Engineer: A tryptophan on a helix, beside an exposed strand, marks this site on a DUF488 domain-containing protein from Desulfobacterales.

The target sequence is: MLYSIGYQNLKNIETLQDILKEKGIKILLDIRSRPYGRKSSFNKKILETSLPTAGIDYNWAGKTLGGFSEIQEEDIKKLAVWQKGRIACLMCMETDPDRCHRKNEIARRLKKYGVSVNHIEHA

The starting nanobody is: EVQLVESGGGLVQAGGSLRLSCVASGITIRNSIMAWYRQPPGNERDWVATILIIRTYYADSVKGRFTVSRDNAKNTLYLQMNSLEPEDTATYYCWDFNNDIWGQGTLVTVSS

Predicted structure:
């Protein structure tokens, strides 16, 4: 089961945690090529500690699934296999999934492996 | 050079135990998604176990018998295999999901 989320409009990391818990999401895959930005509470170094403390696994997967480089088909296939039996969420910065590779590349290409992504929308 | 090197395979009687090791060099596995796979003779590679920071996942065929763990100080992934059965005979591989790197494998043979 795959979800996706953008953090740009989230007030804080606690809001992210609450959304993830409400959906039953156990794993956050950070697919940013560069896992840091102006909202420092969403930097990889912070998330690696805070999410596991809240009972949510965190992993930075931007080396293979990042939007700054061509994503290899093998990596799309491996994600499609890996997500089975798990409840995971892909994370980018952009609130609108139409502006992020999580929908435009990853979710689009996962369809041929029978995997759909539930894009979490929030205000 | 980036490598994963498995060891600890060998011949064991059914009902026995083995612990496999996977030593990483050139990369740190501390926060990586790591997995064990196995390839029985003449068959395709099958998933065995996956470890994240706090969660582990197991194939149904090994639940309750196998345990995956990680020692960050030694940069080493482990697979403790108990109550081994002849159908567990395979070459066992470790895999780093994040770096997409496989080890060379270690052979486990379980005799009846």
């Amino acid at each position: 089961m795959l979800y996706s989320i953008g953090y740009q409009n989230l007030k804080n990391i606690e809001t992210l945690q609450d959304i993830l818990k409400e959906k039953g999401i156990k794993i956050l895959l950070d697919i940013r090529s560069r896992p840091y930005g102006r909202k420092s509470s969403f930097n990889k170094k912070i998330l690696e500690t805070s999410l596991p403390t809240a009972g949510i696994d965190y992993n930075w997967a931007g080396k293979t699934l990042g939007g700054f480089s061509e994503i290899q088909e093998e990596d799309i296939k491996k994600l499609a296999v890996w997500q089975k039996g798990r409840i995971a969420c892909l994370m980018c910065m952009e609130t609108d999934p139409d502006r992020c590779h999580r929908k435009n590349e990853i979710a689009r290409r996962l369809k041929k492996y029978g995997v759909s992504v539930n894009h979490i929308e929030h205000a | 050079e980036v490598q994963l090197v498995e060891s600890g395979g060998g011949l064991v009687q059914a009902g026995g135990s083995l612990r496999l090791s996977c030593v990483a060099s050139g990369i740190t596995i501390r926060n990586s998604i790591m997995a064990w796979y196995r390839q029985p003779p003449g068959n395709e590679r099958d998933w065995v176990a996956t470890i994240l920071i706090i969660r582990t996942y197991y194939a149904d065929s090994v639940k309750g018998r196998f345990t995956v763990s990680r020692d960050n100080a030694k940069n080493t992934l482990y697979l403790q295999m108990n109550s081994l059965e002849p159908e567990d005979t395979a070459t066992y591989y470790c895999w780093d999901f994040n770096n997409d790197i496989w080890g060379q494998g270690t052979l486990v043979t379980v005799s009846s």

How do they meet?

Analyst: With each chain numbered sequentially, not by an antibody scheme, that tryptophan is target Trp82, and binder Ile33 and Phe97 rest against it. The binder's CDR2 loop runs along target Asp57, while CDR3 reaches target Lys63 and Lys78. All structures and outcomes here are computed predictions, not assay measurements. Each step alters the parent, meaning the best design so far.

Engineer: N31W+L52G: good idea or bad idea for binding?

Analyst: Bad idea; predicted binding drops sharply. In the parent, CDR1's Asn31 hydrogen-bonds to target Glu48, and CDR2's Leu52 lies against target Ile27 and Asp57. The variant has no reliable placement. Tryptophan may crowd a polar spot while glycine removes packing, but I cannot apportion the blame.

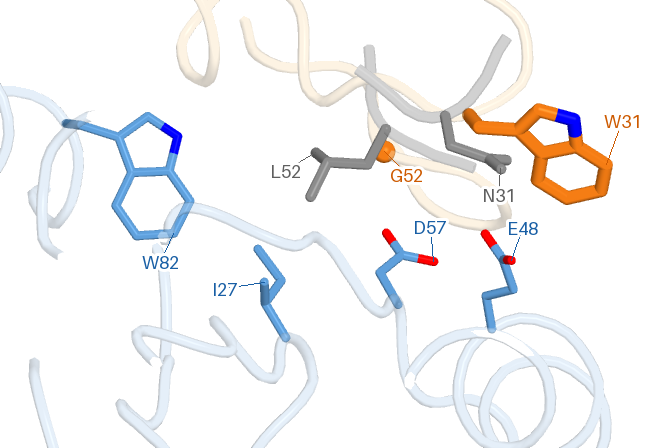
N31W+L52G, with old side chains gray, new ones orange, and target Ile27, Glu48, Asp57 and Trp82 blue. In every panel, a dashed line is a polar contact in that particular model; the discussion ignores those that don't recur across predictions.

Engineer: Characterise the effect of I54R.

Analyst: Strongly unfavourable: modelled binding suffers. Binder Ile54 nestles against target Pro52, Gly55, Ile56 and Asp57. With arginine, no convincing complex emerges, plausibly because a long, charged side chain suits this largely nonpolar patch poorly.

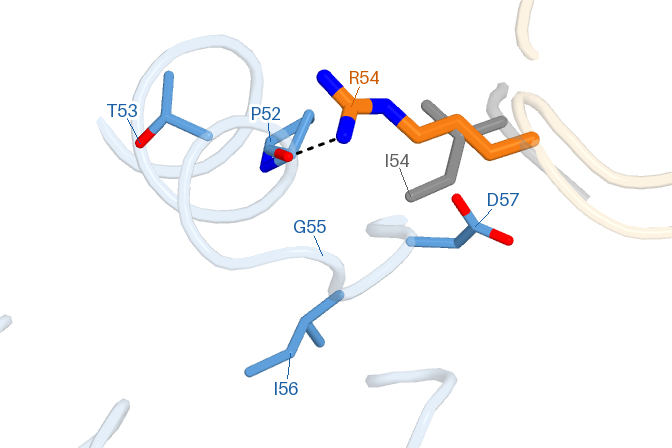
I54R beside target Pro52, Gly55, Ile56 and Asp57.

Engineer: In what direction, if any, would F97D move binding?

Analyst: Far downward, in the prediction. CDR3's Phe97 leans on target Trp82, and the variant cannot be placed with confidence. Aspartate presumably gives up aromatic packing and puts a charge where it is hard to hydrate.

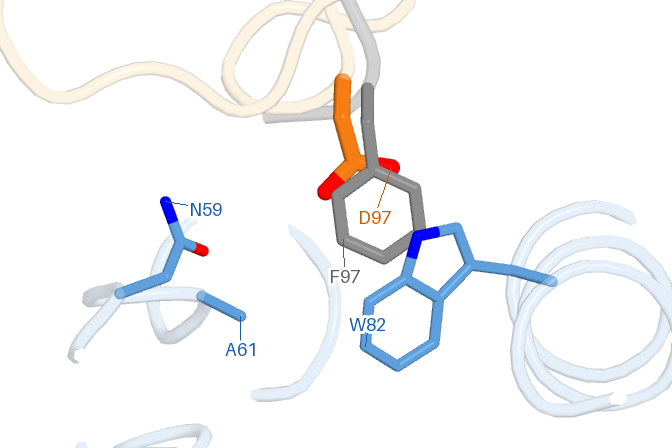
F97D laid onto the parent's pose, with target Asn59, Ala61 and Trp82.

Engineer: Is I33H+N98Q a good idea or a bad one?

Analyst: A bad one; expected binding falls steeply. Binder Ile33 touches target Asn59 and Trp82, while binder Asn98 hydrogen-bonds to target Asn59 and the Trp60 backbone. The new arrangement is uncertain. Histidine's polarity, glutamine's extra length or both could spoil the fit.

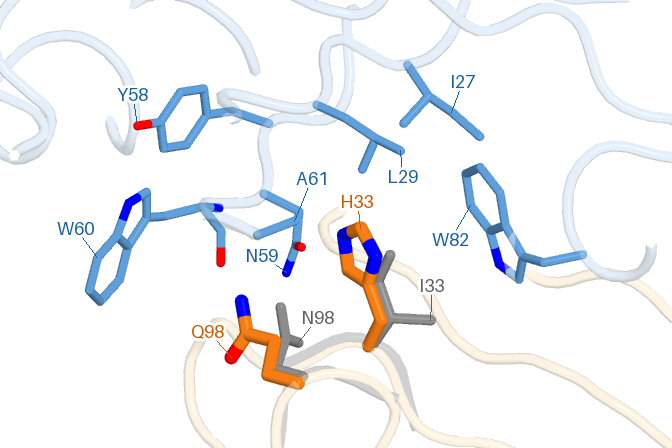
I33H+N98Q laid onto the parent's pose, near target Asn59, Trp60 and Trp82.

Engineer: How would you characterise T50Y+D100N?

Analyst: Favourable: predicted binding improves, and both swaps enter the parent. In CDR2, Thr50 hydrogen-bonds to target Arg86; tyrosine gives up that bond but lies against both Arg86 and target Trp82. In CDR3, Asp100 forms a salt bridge with target Lys78, yet sits near the target's acidic Glu74 and Asp75. Neutral asparagine hydrogen-bonds to Asp75 and Lys78 instead. Binder Asn31 also settles against target Glu48. Added ring packing and relief of charge repulsion are both plausible causes, and this step does not separate them.

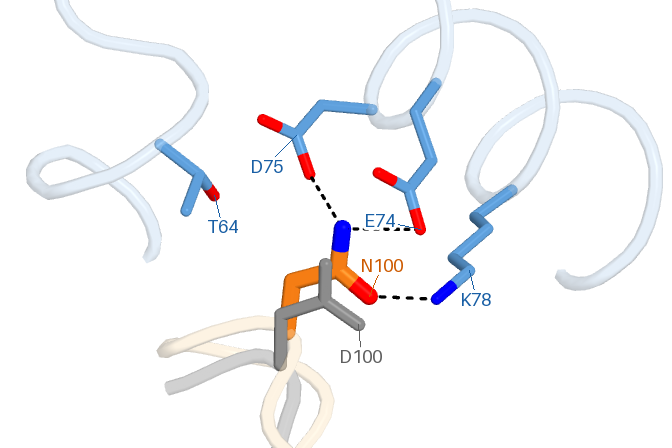
D100N with target Thr64, Glu74, Asp75 and Lys78.

Engineer: Which way, if any, does N98S move binding?

Analyst: Downward, as modelled. Serine keeps the hydrogen bond to target Asn59 but loses those to target Trp60 and Thr64. Binder Tyr50 also stops packing against target Arg86, as does binder Asn100 against target Lys78. Serine may be too short to hold CDR3 in place.

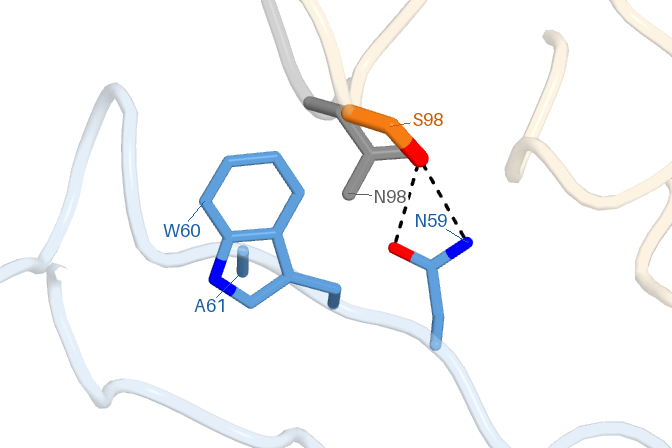
N98S with target Asn59, Trp60 and Ala61.

Engineer: I54L: good idea or bad?

Analyst: Neither, really. Predicted binding holds about steady, and the parent keeps Ile54. Leucine covers the same target residues and retains the backbone hydrogen bond to target Asp57, suggesting that this patch accepts either shape of an equally large hydrophobic side chain.

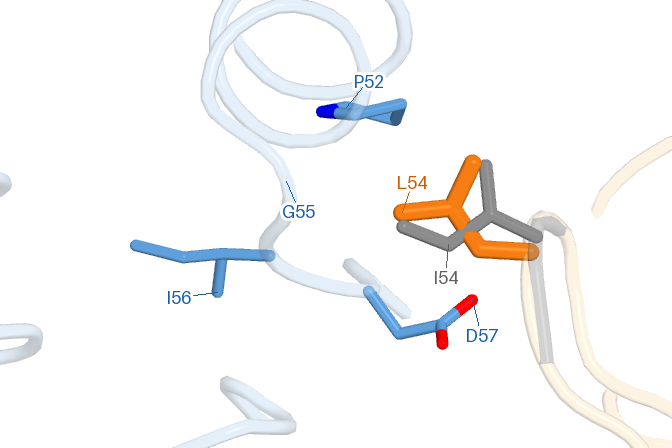
I54L beside target Pro52, Gly55, Ile56 and Asp57.

Engineer: Characterise the effect of N99G.

Analyst: Favourable: computed binding improves, so Gly99 joins the parent. Binder Asn99 hydrogen-bonds to target Lys63, whereas glycine only grazes target Lys63, Thr64 and Lys78. The gains appear in its neighbours. Binder Phe97 now reaches target Leu29, and binder Asn98 meets target Ala61 and bonds to the Gly62 backbone, while releasing target Asn59. Glycine allows backbone angles that other residues resist, which may let CDR3 seat more closely.

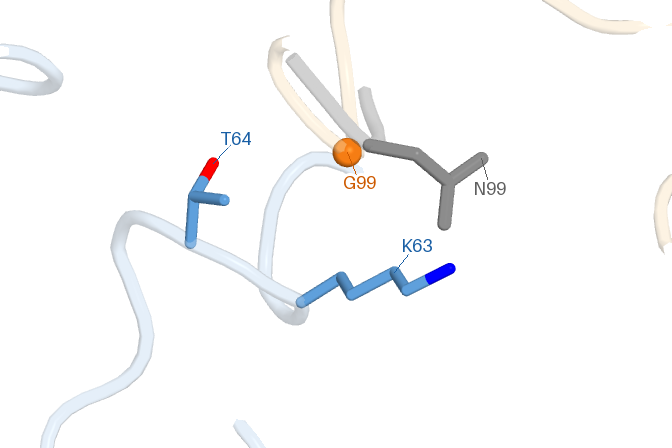
N99G with target Lys63 and Thr64.

Engineer: In what direction, if any, does I54V+R55H take binding?

Analyst: Downward, by prediction. Binder Val54 no longer reaches target Ile56. Binder His55 still hydrogen-bonds to target Asp57, but lacks arginine's salt bridge to it and its bonds to the target backbone at Lys26 and Gly55. Farther off, binder Asn31 loses target Glu48, and binder Asn98 regains target Asn59 while leaving Ala61. Both swaps shorten a side chain, and either could loosen CDR2.

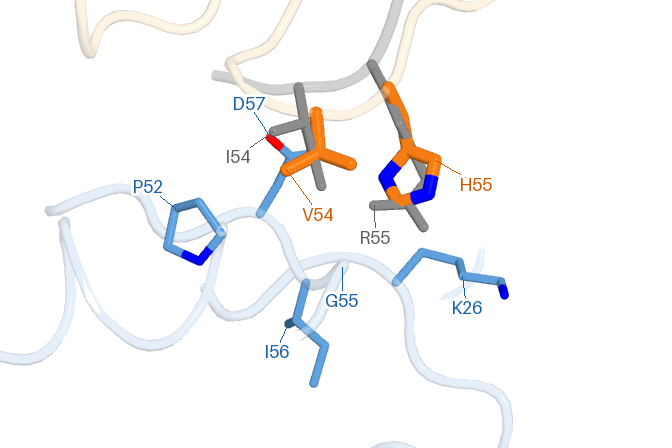
I54V+R55H with target Lys26, Pro52, Gly55, Ile56 and Asp57.

Engineer: Good idea or bad idea, L52W+Y57F?

Analyst: Bad idea; modelled binding drops a long way, leaving no trustworthy pose. Binder Leu52 and Tyr57 both touch target Ile27, and the tyrosine also meets target Arg86. Tryptophan may be too bulky there, though the lost tyrosine hydroxyl could matter too.

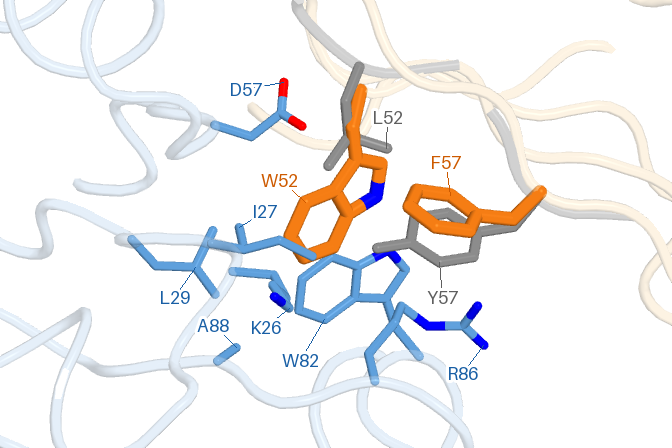
L52W+Y57F laid onto the parent's pose, with target Ile27, Asp57, Trp82 and Arg86.

Engineer: What is the effect of R55I?

Analyst: Very unfavourable: predicted binding suffers, and the complex becomes uncertain. Isoleucine removes a positive charge near target Lys26, but cannot form the salt bridge to target Asp57 or arginine's side-chain bonds to the target backbone. Those attractions apparently outweigh the repulsion.

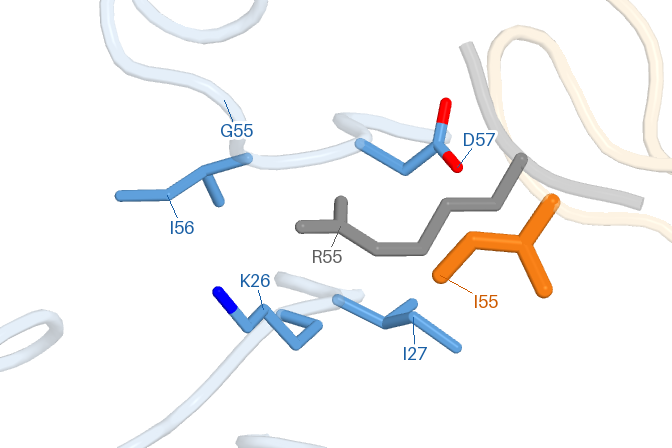
R55I with target Lys26, Gly55 and Asp57.

Engineer: Where, if anywhere, would Y50I+R55K move binding?

Analyst: Steeply downward in the prediction, with no dependable placement. Isoleucine removes the ring lying against target Trp82 and Arg86. Lysine keeps the charge facing target Asp57, but lacks arginine's broad hydrogen-bonding head. Either loss might be responsible, so this is no verdict on lysine alone.

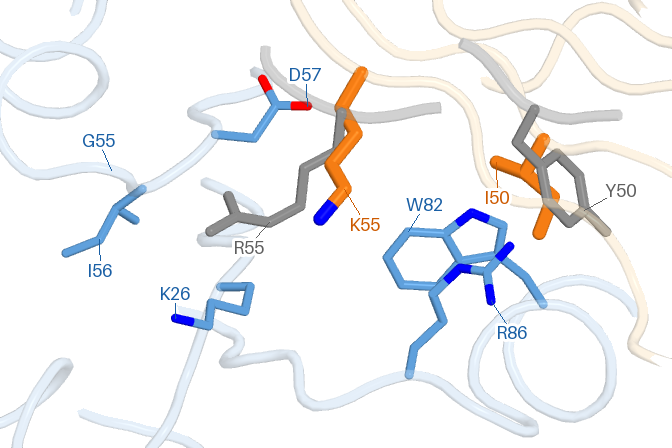
Y50I+R55K with target Lys26, Asp57, Trp82 and Arg86.

Engineer: Is Y50Q a good idea or a bad one?

Analyst: A bad one; expected binding drops. Glutamine hydrogen-bonds to target Trp82 and Arg86 and still rests against Trp82, but loses the packing against Arg86. Since this swap stands alone, it suggests that tyrosine's broad ring is worth more here than the added hydrogen bonds.

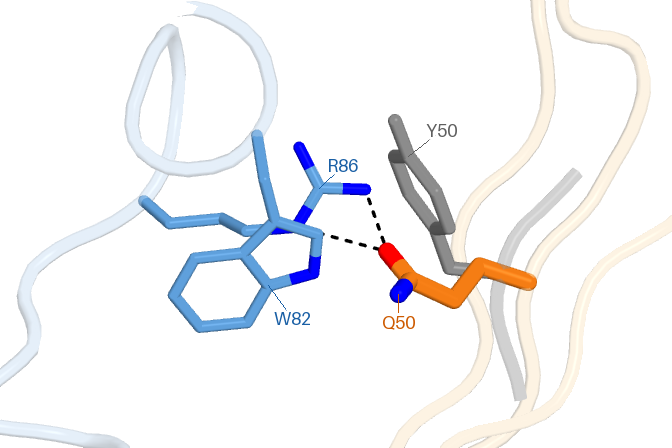
Y50Q with target Trp82 and Arg86.

Engineer: Characterise Y50R+N98T.

Analyst: Strongly unfavourable: computed binding suffers, and no clear pose remains. Arginine would replace binder Tyr50 with a positive charge beside target Arg86. In this parent, binder Asn98 bonds to the target backbone at Trp60, Gly62 and Lys63, which short, branched threonine probably cannot match. Their separate costs are unknown.

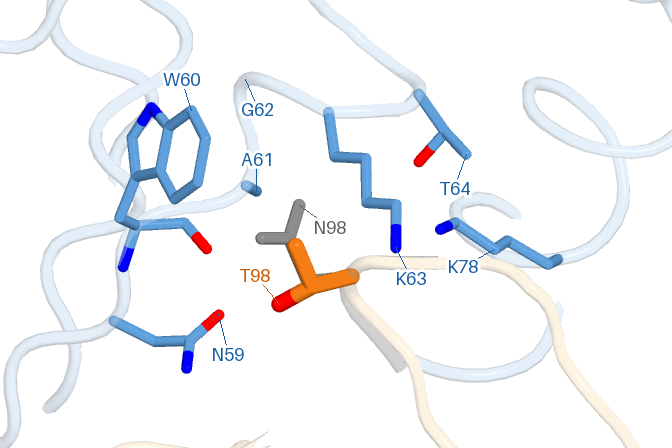
N98T laid onto the parent's pose, with target Trp60, Ala61, Gly62, Lys63 and Thr64.

Engineer: Which way, if any, does Y50L+Y57V send binding?

Analyst: Far downward, as predicted, and its contacts cannot be read reliably. In the parent, both binder tyrosines lean on target Arg86, with Tyr50 also on target Trp82 and Tyr57 on target Ile27. Smaller aliphatic side chains may fail to cover that surface, at one position or both.

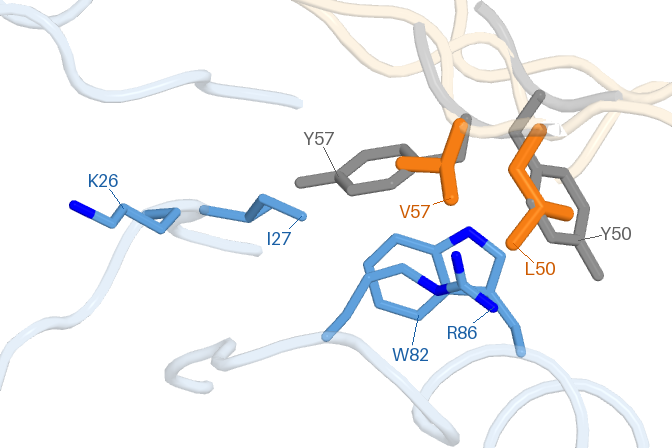
Y50L+Y57V laid onto the parent's pose, with target Ile27, Trp82 and Arg86.

Engineer: I54K: good idea or bad idea?

Analyst: Bad idea; predicted binding falls sharply, without a credible complex. Lysine, like arginine, brings length and charge to the patch around target Pro52 and Ile56. Given that leucine is tolerated, I infer a preference for a medium-sized hydrophobic residue.

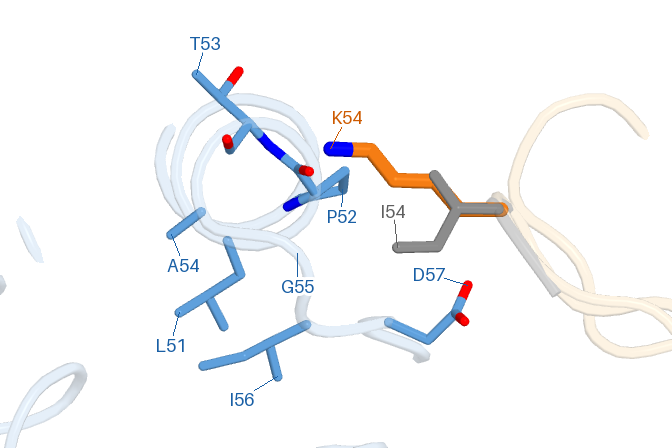
I54K laid onto the parent's pose, with target Pro52, Gly55, Ile56 and Asp57.

Engineer: Which design comes out best overall?

Analyst: The one carrying T50Y+N99G+D100N. Its predicted binding is far better than the starting nanobody's, and its interface is modelled with confidence.

Its sequence is: EVQLVESGGGLVQAGGSLRLSCVASGITIRNSIMAWYRQPPGNERDWVAYILIIRTYYADSVKGRFTVSRDNAKNTLYLQMNSLEPEDTATYYCWDFNGNIWGQGTLVTVSS

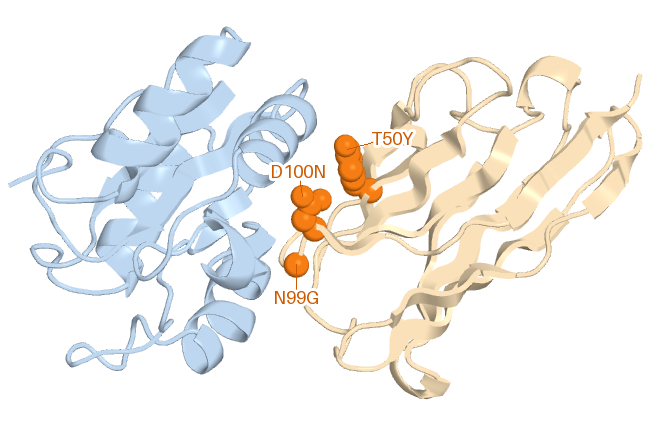
The whole final complex, with the target pale blue, the binder pale orange and side chains that differ from the start as orange spheres.

Engineer: So what does this target want from a binder?

Analyst: Around target Trp82 and Arg86, the predictions favour aromatic rings at binder positions 50 and 97. Along the target strand at Asp57, they favour backbone hydrogen bonds from CDR2, with isoleucine or leucine at binder position 54 and arginine at 55. In CDR3, they favour Asn98 to bond with the target backbone and glycine beside it at 99. Neutral Asn100 seems to suit the target's acidic helix, though its benefit is seen only together with T50Y. Binder Asn31, Ile33, Leu52 and Tyr57 also line the interface and look worth keeping, on the weaker evidence of paired swaps.

The changes to avoid in the binder, by these predictions, are a long positive side chain at 54, isoleucine in place of Arg55, an acid at 97, a shorter side chain at 98, and giving up the ring at 50.